Q: The target is CutA, a putative divalent ion tolerance protein from Nitrobacteraceae, and the binder is a 124-residue nanobody.

Target sequence: MADDVCIVMTTVTTPEQAKALARAVVDARLAACAQTLPISSCYRWEGKVVEDGEQMILFKTRTDQFAVLEVLLLELHPYDTPEIIRLPVDGVGEKYRAWLMGEVG

Starting nanobody: QVQLQESGGGLVQAGGSLRLSCTTSGFTGPIKELSWFRQAPGEEREFVGAIAVGLGLTDYADSVKGRFTISRDNAKNTFYLQMNSLKTEDTAVYYCAKADNPKPVRSVEHIAYWGQGTQVTVSS

Folding the sequences together gives this model.
């Protein structure tokens, strides 16, 4: 069971924002790894469909750190309503898990 | 109830400097990103720059990069636009602005809150 590991997903607008937020989280030891990728978003706002380019960030962390990570993300995040989603992890390679658990906390 | 209020505009000679202020009030939570726009006579409002407060990152339109700087008061209710090396083409009404979208949107049609504007006139 890998239920003590999770992925926390968020999005920001620019690569610079993604780099800064990823660095802040990893430096605080609230994630072992932060990976970023460019994405396209489509959503409804005020009766219109809005399309944006964004940066998605995936934080690899411990499940028991989510509450603390969310507090930091809410403090630093440039969005009024940031996407902060925890994804459960069903399985993780043992060597990676051991490293992850040692780098968080 | 929500208010943005600019001040600090005026007449200045080319090459000079001005510092604009934007005082914020009535918001229920902290301002996460604030932007500045400007509008010259007969022109559309154009983006000048923005600050992402938590990360301390700023972004600027190409026409003002290296000359304008956005900052925030430590009391966190006032934002500044420092304008250096002013040119006559910087003459405009300057607005601070905030979107009411779940994420920052820097186009005019998505801005929910505007200040009253402050006139900056740059003479040769």
């Amino acid at each position: 069971m890998a239920d003590d590991v999770c992925i926390v997903m968020t999005t920001v607008t620019t690569p610079e924002q993604a780099k800064a937020l990823a660095r802040a989280v990893v430096d605080a030891r609230l994630a072992a790894c932060a990976q970023t990728l460019p994405i396209s978003s489509c959503y409804r706002w005020e009766g219109k469909v809005v399309e944006d380019g964004e940066q998605m960030i995936l934080f690899k962390t411990r499940t028991d750190q989510f509450a603390v990570l969310e507090v930091l993300l809410l403090e630093l995040h440039p969005y009024d309503t940031p996407e902060i989603i925890r994804l459960p992890v069903d399985g993780v390679g043992e060597k990676y898990r051991a490293w992850l658990m040692g780098e968080v906390g | 109830q929500v208010q943005l209020q600019e001040s600090g505009g005026g007449l200045v000679q080319a090459g000079g400097s001005l510092r604009l202020s934007c005082t914020t009030s009535g918001f229920t939570g902290p301002i996460k990103e604030l932007s500045w726009f400007r509008q010259a006579p007969g022109e559309e409002r154009e983006f000048v720059g923005a600050i992402a407060v938590g990360l301390g990152l700023t972004d600027y339109a190409d026409s003002v990069k290296g000359r304008f700087t956005i900052s925030r008061d430590n009391a966190k209710n006032t934002f500044y636009l420092q304008m250096n090396s002013l040119k006559t083409e910087d003459t405009a009404v300057y607005y601070c602005a905030k979107a009411d979208n779940p994420k920052p949107v820097r186009s005019v049609e998505h801005i929910a809150y505007w200040g009253q504007g402050t006139q900056v006139t740059v003479s040769s």

What is the site like?

A: It spans a helical surface including Q17, A20, L21 and L76, a loop from H77 to T81, and strands bearing aromatic Y43 and W45 and acidic D52 and E54. Numbering runs sequentially along each chain, without an antibody scheme. All structures and binding changes here are computed, not measured.

Q: Is R106H, in the binder's CDR3, a good or bad idea for binding?

A: Neither, really: predicted binding holds steady. The arginine only grazes target Q17, and histidine finds no steady partner, so there seems little to lose here. The starting design remains the running best.

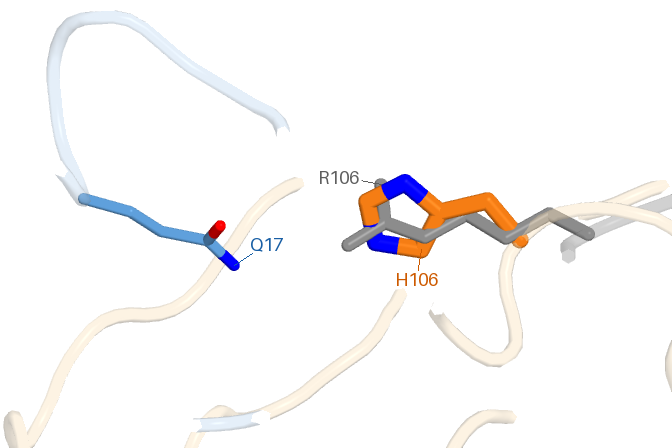
R106H near target Q17, with the old side chain gray, the new one orange and target residues blue. Here and below, any dashes link polar atoms that lie close in one sampled model; a bond that most other predictions lack is treated as absent in the text.

Q: Does K32L make the binder less effective?

A: Yes, far less effective in the prediction. This CDR1 lysine hydrogen-bonds to the backbone of target L74 and H77 and rests against P78 and Y79. A leucine side chain cannot donate those bonds, which may explain the loss, though the variant cannot be placed reliably on the target.

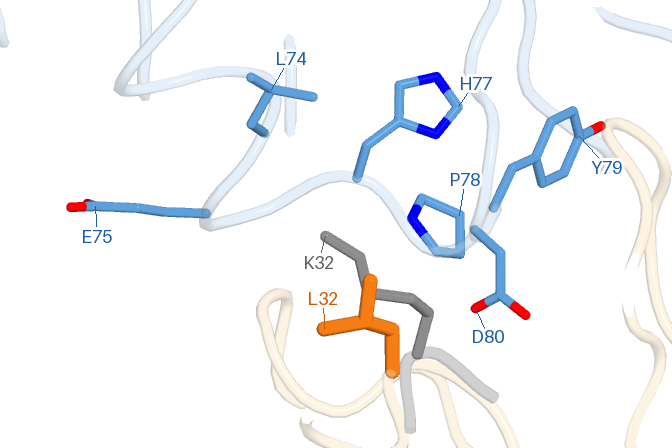
K32L beside target L74, H77, P78 and Y79.

Q: With K32I and K103L together, would the binder hold on more firmly?

A: No, it is expected to hold far less firmly, and its placement is uncertain. The pair removes both the amine of binder K32 and the CDR3 charge that bridges to target D52 and E54. Losing K32 could be enough, judging by K32L, but the two effects are not separated.

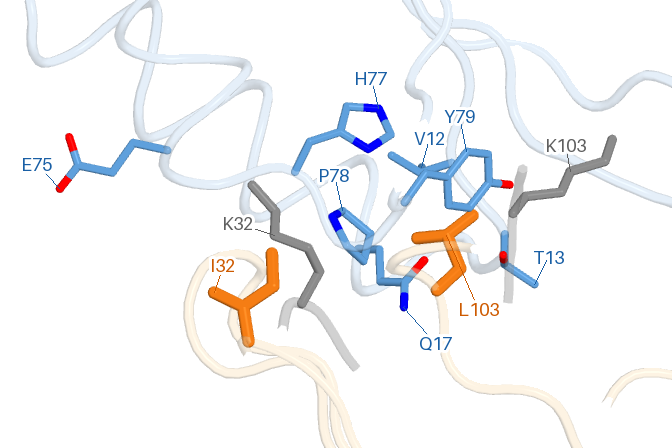
K32I and K103L laid onto the earlier design's pose, near target T13, H77, P78 and Y79.

Q: What does L57V do to affinity?

A: It raises predicted affinity, and this variant becomes the running best. Both side chains sit against target E16 and Q17 from CDR2. The shorter valine may fit that helix more comfortably, but the contacts offer no clear explanation, and CDR3 even loses hydrogen bonds to target Y43 and T81.

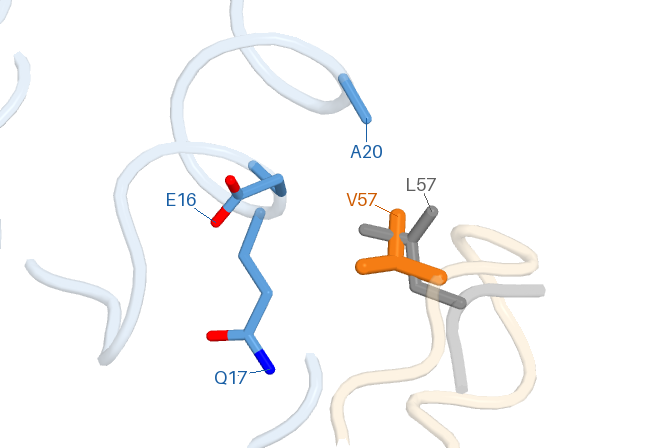
L57V beside target E16, Q17 and A20.

Q: How about A99P: good or bad for binding?

A: Neither; modelled binding is about the same, so alanine stays. Either residue at this CDR3 position only brushes target D80. Elsewhere, binder K32 gains a hydrogen bond to the backbone of target E75 while binder E33 loses one to target Q17, perhaps an even trade.

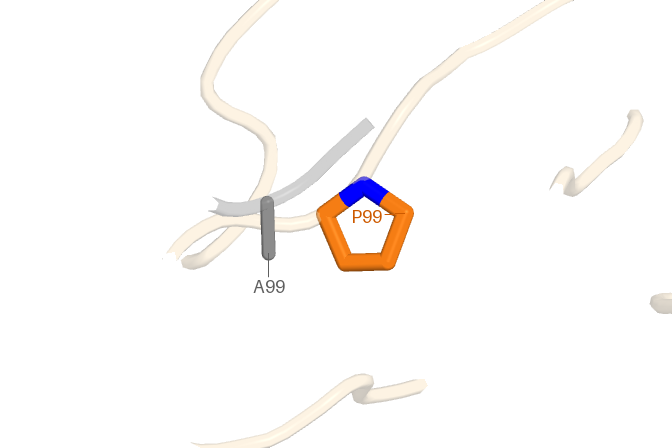
A99P, with no target residue close enough to draw.

Q: Does K103M weaken the binder?

A: No, it is predicted to be equally effective, and lysine stays. In the running best, the lysine lies against target Y43 and forms a salt bridge with E54. Methionine gives up the bridge but touches both Y43 and W45, so nonpolar contact may make up for the missing charge.

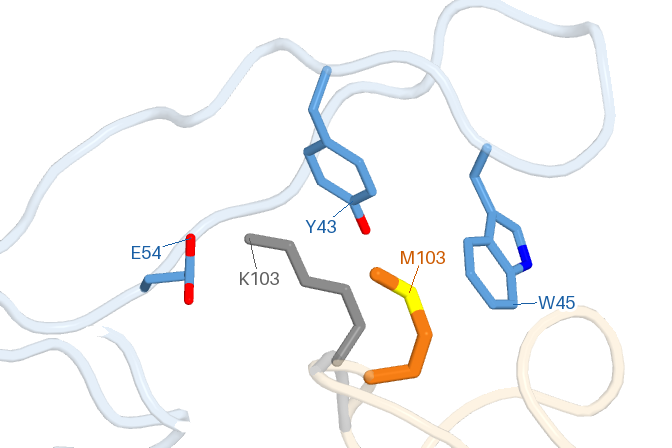
K103M among target Y43, W45 and E54.

Q: Would D59E give a firmer hold?

A: No, the computed hold is about as firm as before, and the substitution is not kept. This CDR2 position skims target T14 with either acid, so the extra reach finds no new partner.

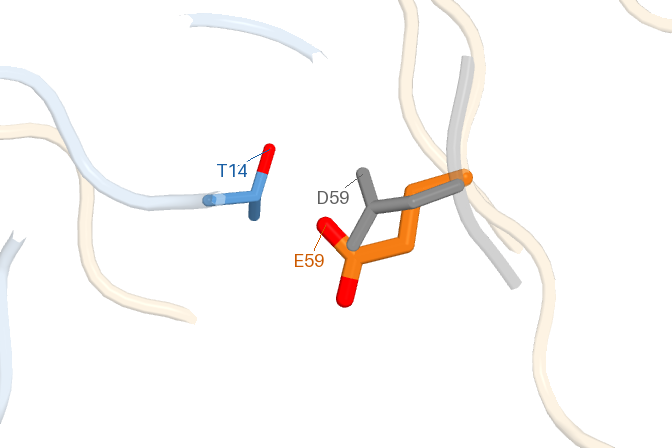
D59E near target T14.

Q: How does A99G affect affinity?

A: Predicted affinity holds steady, leaving the running best unchanged. Glycine, like alanine and proline, hardly reaches target D80. With both a flexible and a rigid replacement tolerated, this position appears to matter little.

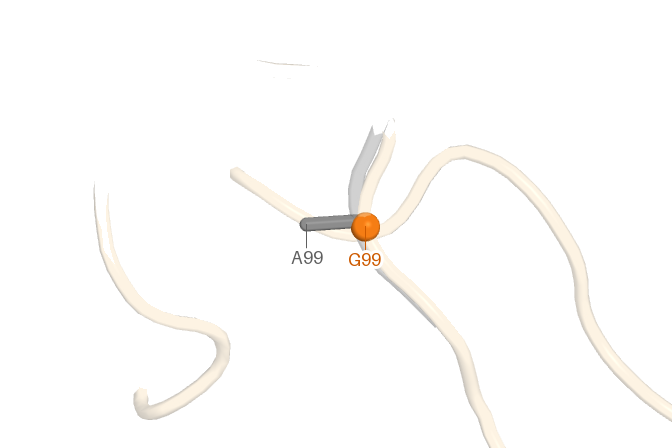
A99G, with no target residue near enough to show.

Q: Is pairing L55W with D100K a good or bad idea?

A: A bad one: predicted binding drops sharply, and no dependable bound structure emerges. Binder L55, in CDR2, nestles among target Q17, A20, L21, L76 and P78, where tryptophan may be too bulky. D100K reverses a CDR3 charge near target D80, which looks helpful in principle, but neither substitution is assessed alone.

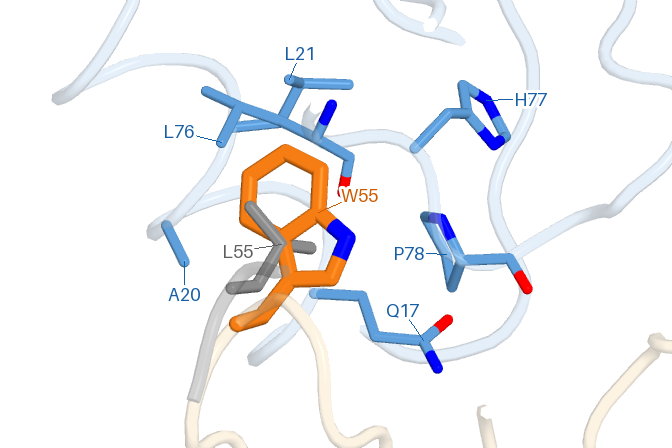
L55W among target Q17, A20, L21, L76 and P78.

Q: Does A52Y leave the binder less effective?

A: Yes, much less effective as modelled. The CDR2 alanine scarcely meets target Q17 and P78, whereas tyrosine presses against both. Meanwhile target Q17 loses its hydrogen bond with binder E33 and its contact with binder V57, suggesting that the ring crowds its neighbours.

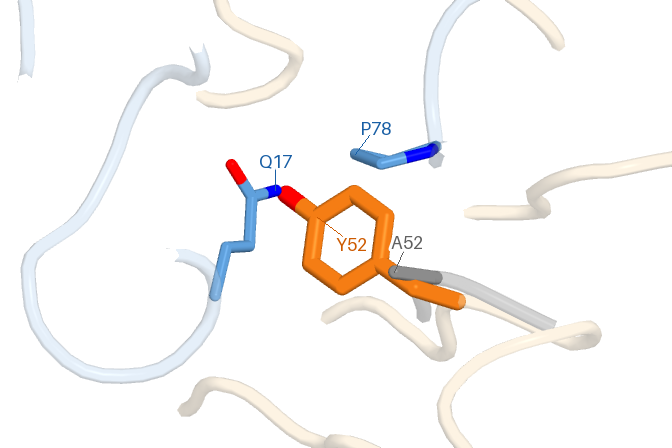
A52Y beside target Q17 and P78.

Q: Would the binder grip more tightly with D100A and R106I?

A: No, the predicted grip is about the same, and neither is kept. Alanine removes a like charge near target D80 and touches W45, while isoleucine gives up the arginine's faint contacts with target T13, T14 and Q17. Binder E33 also loses its bond to target Q17. Small effects may cancel.

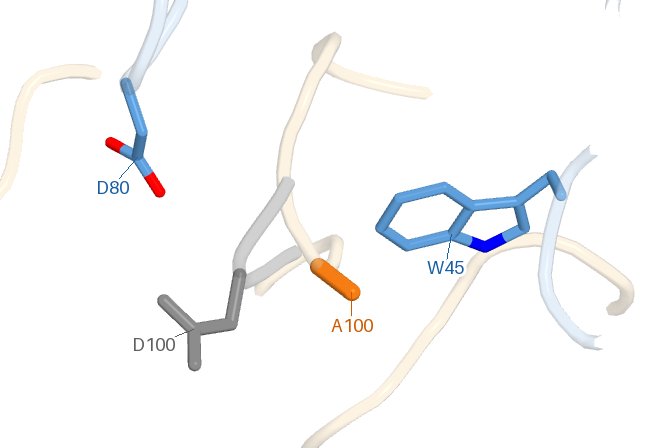
D100A near target W45 and D80.

Q: What does D100Y do to affinity?

A: Nothing meaningful in the prediction, so aspartate stays. Tyrosine removes the negative charge near target D80 but makes only glancing contact with it. Any repulsion between the two acids therefore seems to cost little.

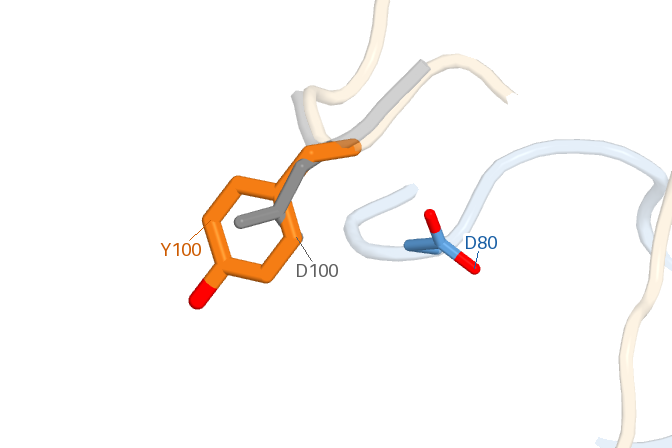
D100Y near target D80.

Q: P104G with S107R: good idea or bad?

A: Good idea: predicted affinity rises, and both CDR3 substitutions enter the running best. The serine has no steady partner, whereas arginine forms a salt bridge with target D52 and a hydrogen bond to the backbone of E51. Glycine gives up most of proline's contact with target Y79 but may let the loop resettle, as binder K103 now reaches target W45 and binder R106 rests on target T14. This variant cannot assign the credit to either substitution.

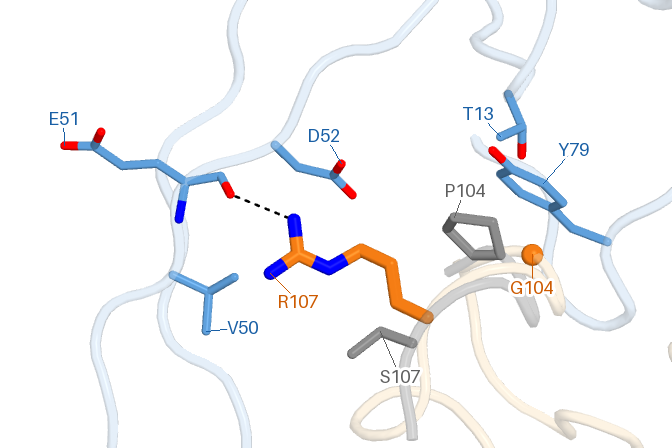
P104G and S107R with target T13, E51, D52 and Y79.

Q: Does R107K make binding less effective?

A: No, it is computed to be equally effective, and arginine stays. Lysine keeps the packing and salt bridge with target D52 but loses the hydrogen bond to the E51 backbone, which therefore looks dispensable.

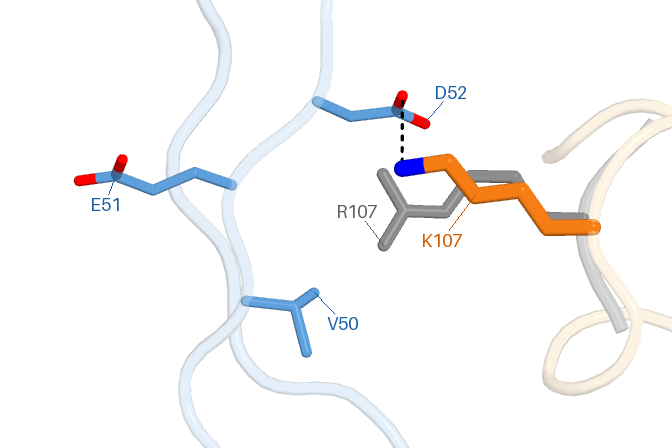
R107K beside target V50, E51 and D52.

Q: Would L55E combined with R107K hold the target more firmly?

A: No, far less firmly by prediction, with no trustworthy placement. Since R107K alone is neutral, L55E is the likely cause. It would put a charge against the nonpolar patch of target A20, L21, L76 and P78, with little to repay the cost of shedding water.

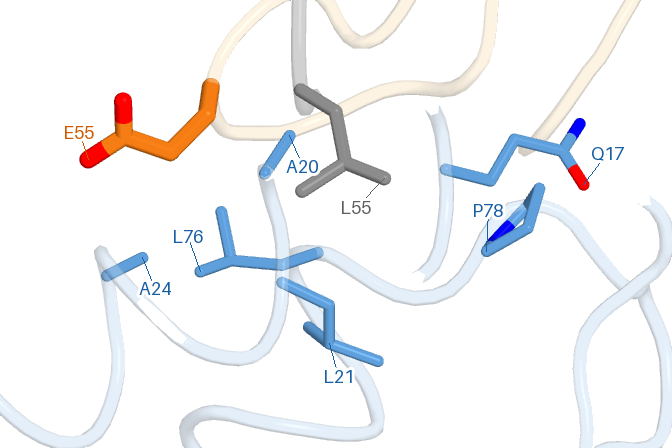
L55E among target Q17, A20, L21, L76 and P78.

Q: What happens to affinity with D100H?

A: Expected affinity is essentially unchanged, so the running best stands. The aspartate here only grazes target D80 and T81, and histidine leans on W45 instead. As with alanine at this position, touching that ring brings no evident benefit.

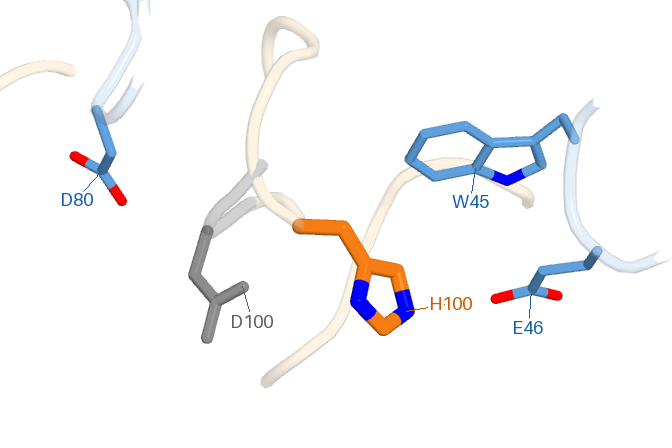
D100H near target W45, E46 and D80.

Q: Are E33V and N101Q together good or bad for binding?

A: Bad; predicted binding drops. In CDR1, valine keeps the glutamate's contact with target P78 but loses its hydrogen bond to Q17. In CDR3, glutamine lies against target D80 and T81, whereas asparagine lies against W45. Binder K32 also loses its bond to the target Y79 backbone, and binder R106 leaves target T13 and T14. Either substitution could be responsible.

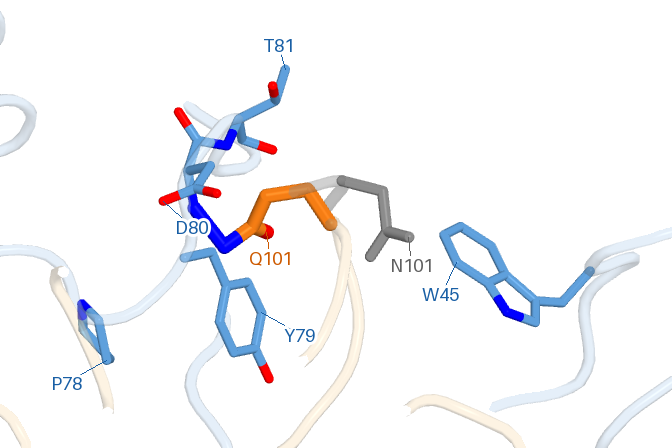
N101Q near target W45, D80 and T81.

Q: Does N101G render the binder less effective?

A: No, it is predicted to be far more effective, and it becomes the running best. The asparagine's contact with target W45 gives way to backbone-to-backbone hydrogen bonds with target D80 and T81. Having no side chain, glycine probably lets CDR3 approach closely or bend enough to pair with the target loop.

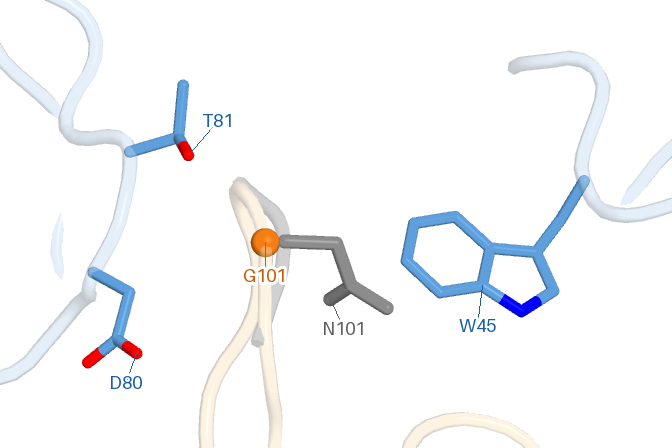
N101G beside target W45, D80 and T81.

Q: With R107S, would the binder hold on more firmly?

A: No, about as firmly as before in the model, so arginine stays. Serine loses the salt bridge to target D52 and the bond to the E51 backbone, with nothing in their place. Those contacts seem unnecessary, at least with binder G101 present, which cautions against crediting the earlier paired gain to arginine alone.

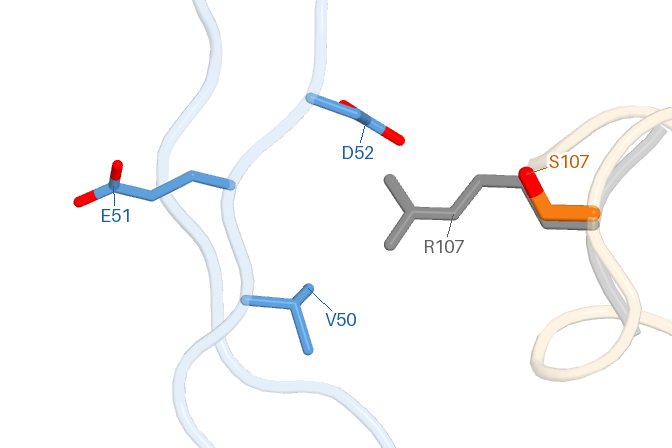
R107S near target V50, E51 and D52.

Q: Which design comes out best overall?

A: The one carrying L57V, N101G, P104G and S107R. It is predicted to bind far better than the start, and its interface is modelled with confidence.

Its sequence: QVQLQESGGGLVQAGGSLRLSCTTSGFTGPIKELSWFRQAPGEEREFVGAIAVGLGVTDYADSVKGRFTISRDNAKNTFYLQMNSLKTEDTAVYYCAKADGPKGVRRVEHIAYWGQGTQVTVSS

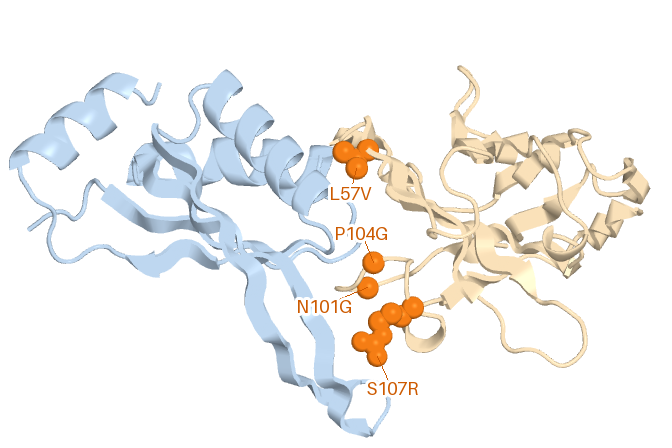
The whole final complex, with the target pale blue, the binder pale orange and side chains that differ from the start as orange spheres.

Q: So what does this target want from a binder?

A: The predictions favor hydrogen bonds to the target's backbone between L74 and T81. Lysine at binder position 32 supplies them through its side chain, and glycine at 101 through its main chain. They also favor a medium-sized nonpolar residue, leucine, at 55 against the helical patch, valine over leucine at 57, and a small residue at 52. Glycine at 104 with arginine at 107 helps as a pair, although the arginine is replaceable in the final design.

Around these, binder E33 bonds to target Q17, binder K98 pairs with target D80, and binder P102, K103 and H110 cover target W45, though their individual worth is not established. Binder positions 59, 99, 100, 103 and 106 each accept a replacement with little predicted change.

The predictions argue against a nonpolar residue at 32, an acid at 55 and a large ring at 52. They also disfavor L55W with D100K, and E33V with N101Q, without saying which member of each pair is at fault. Overall, they favor close fit and backbone hydrogen bonds over extra bulk or added salt bridges.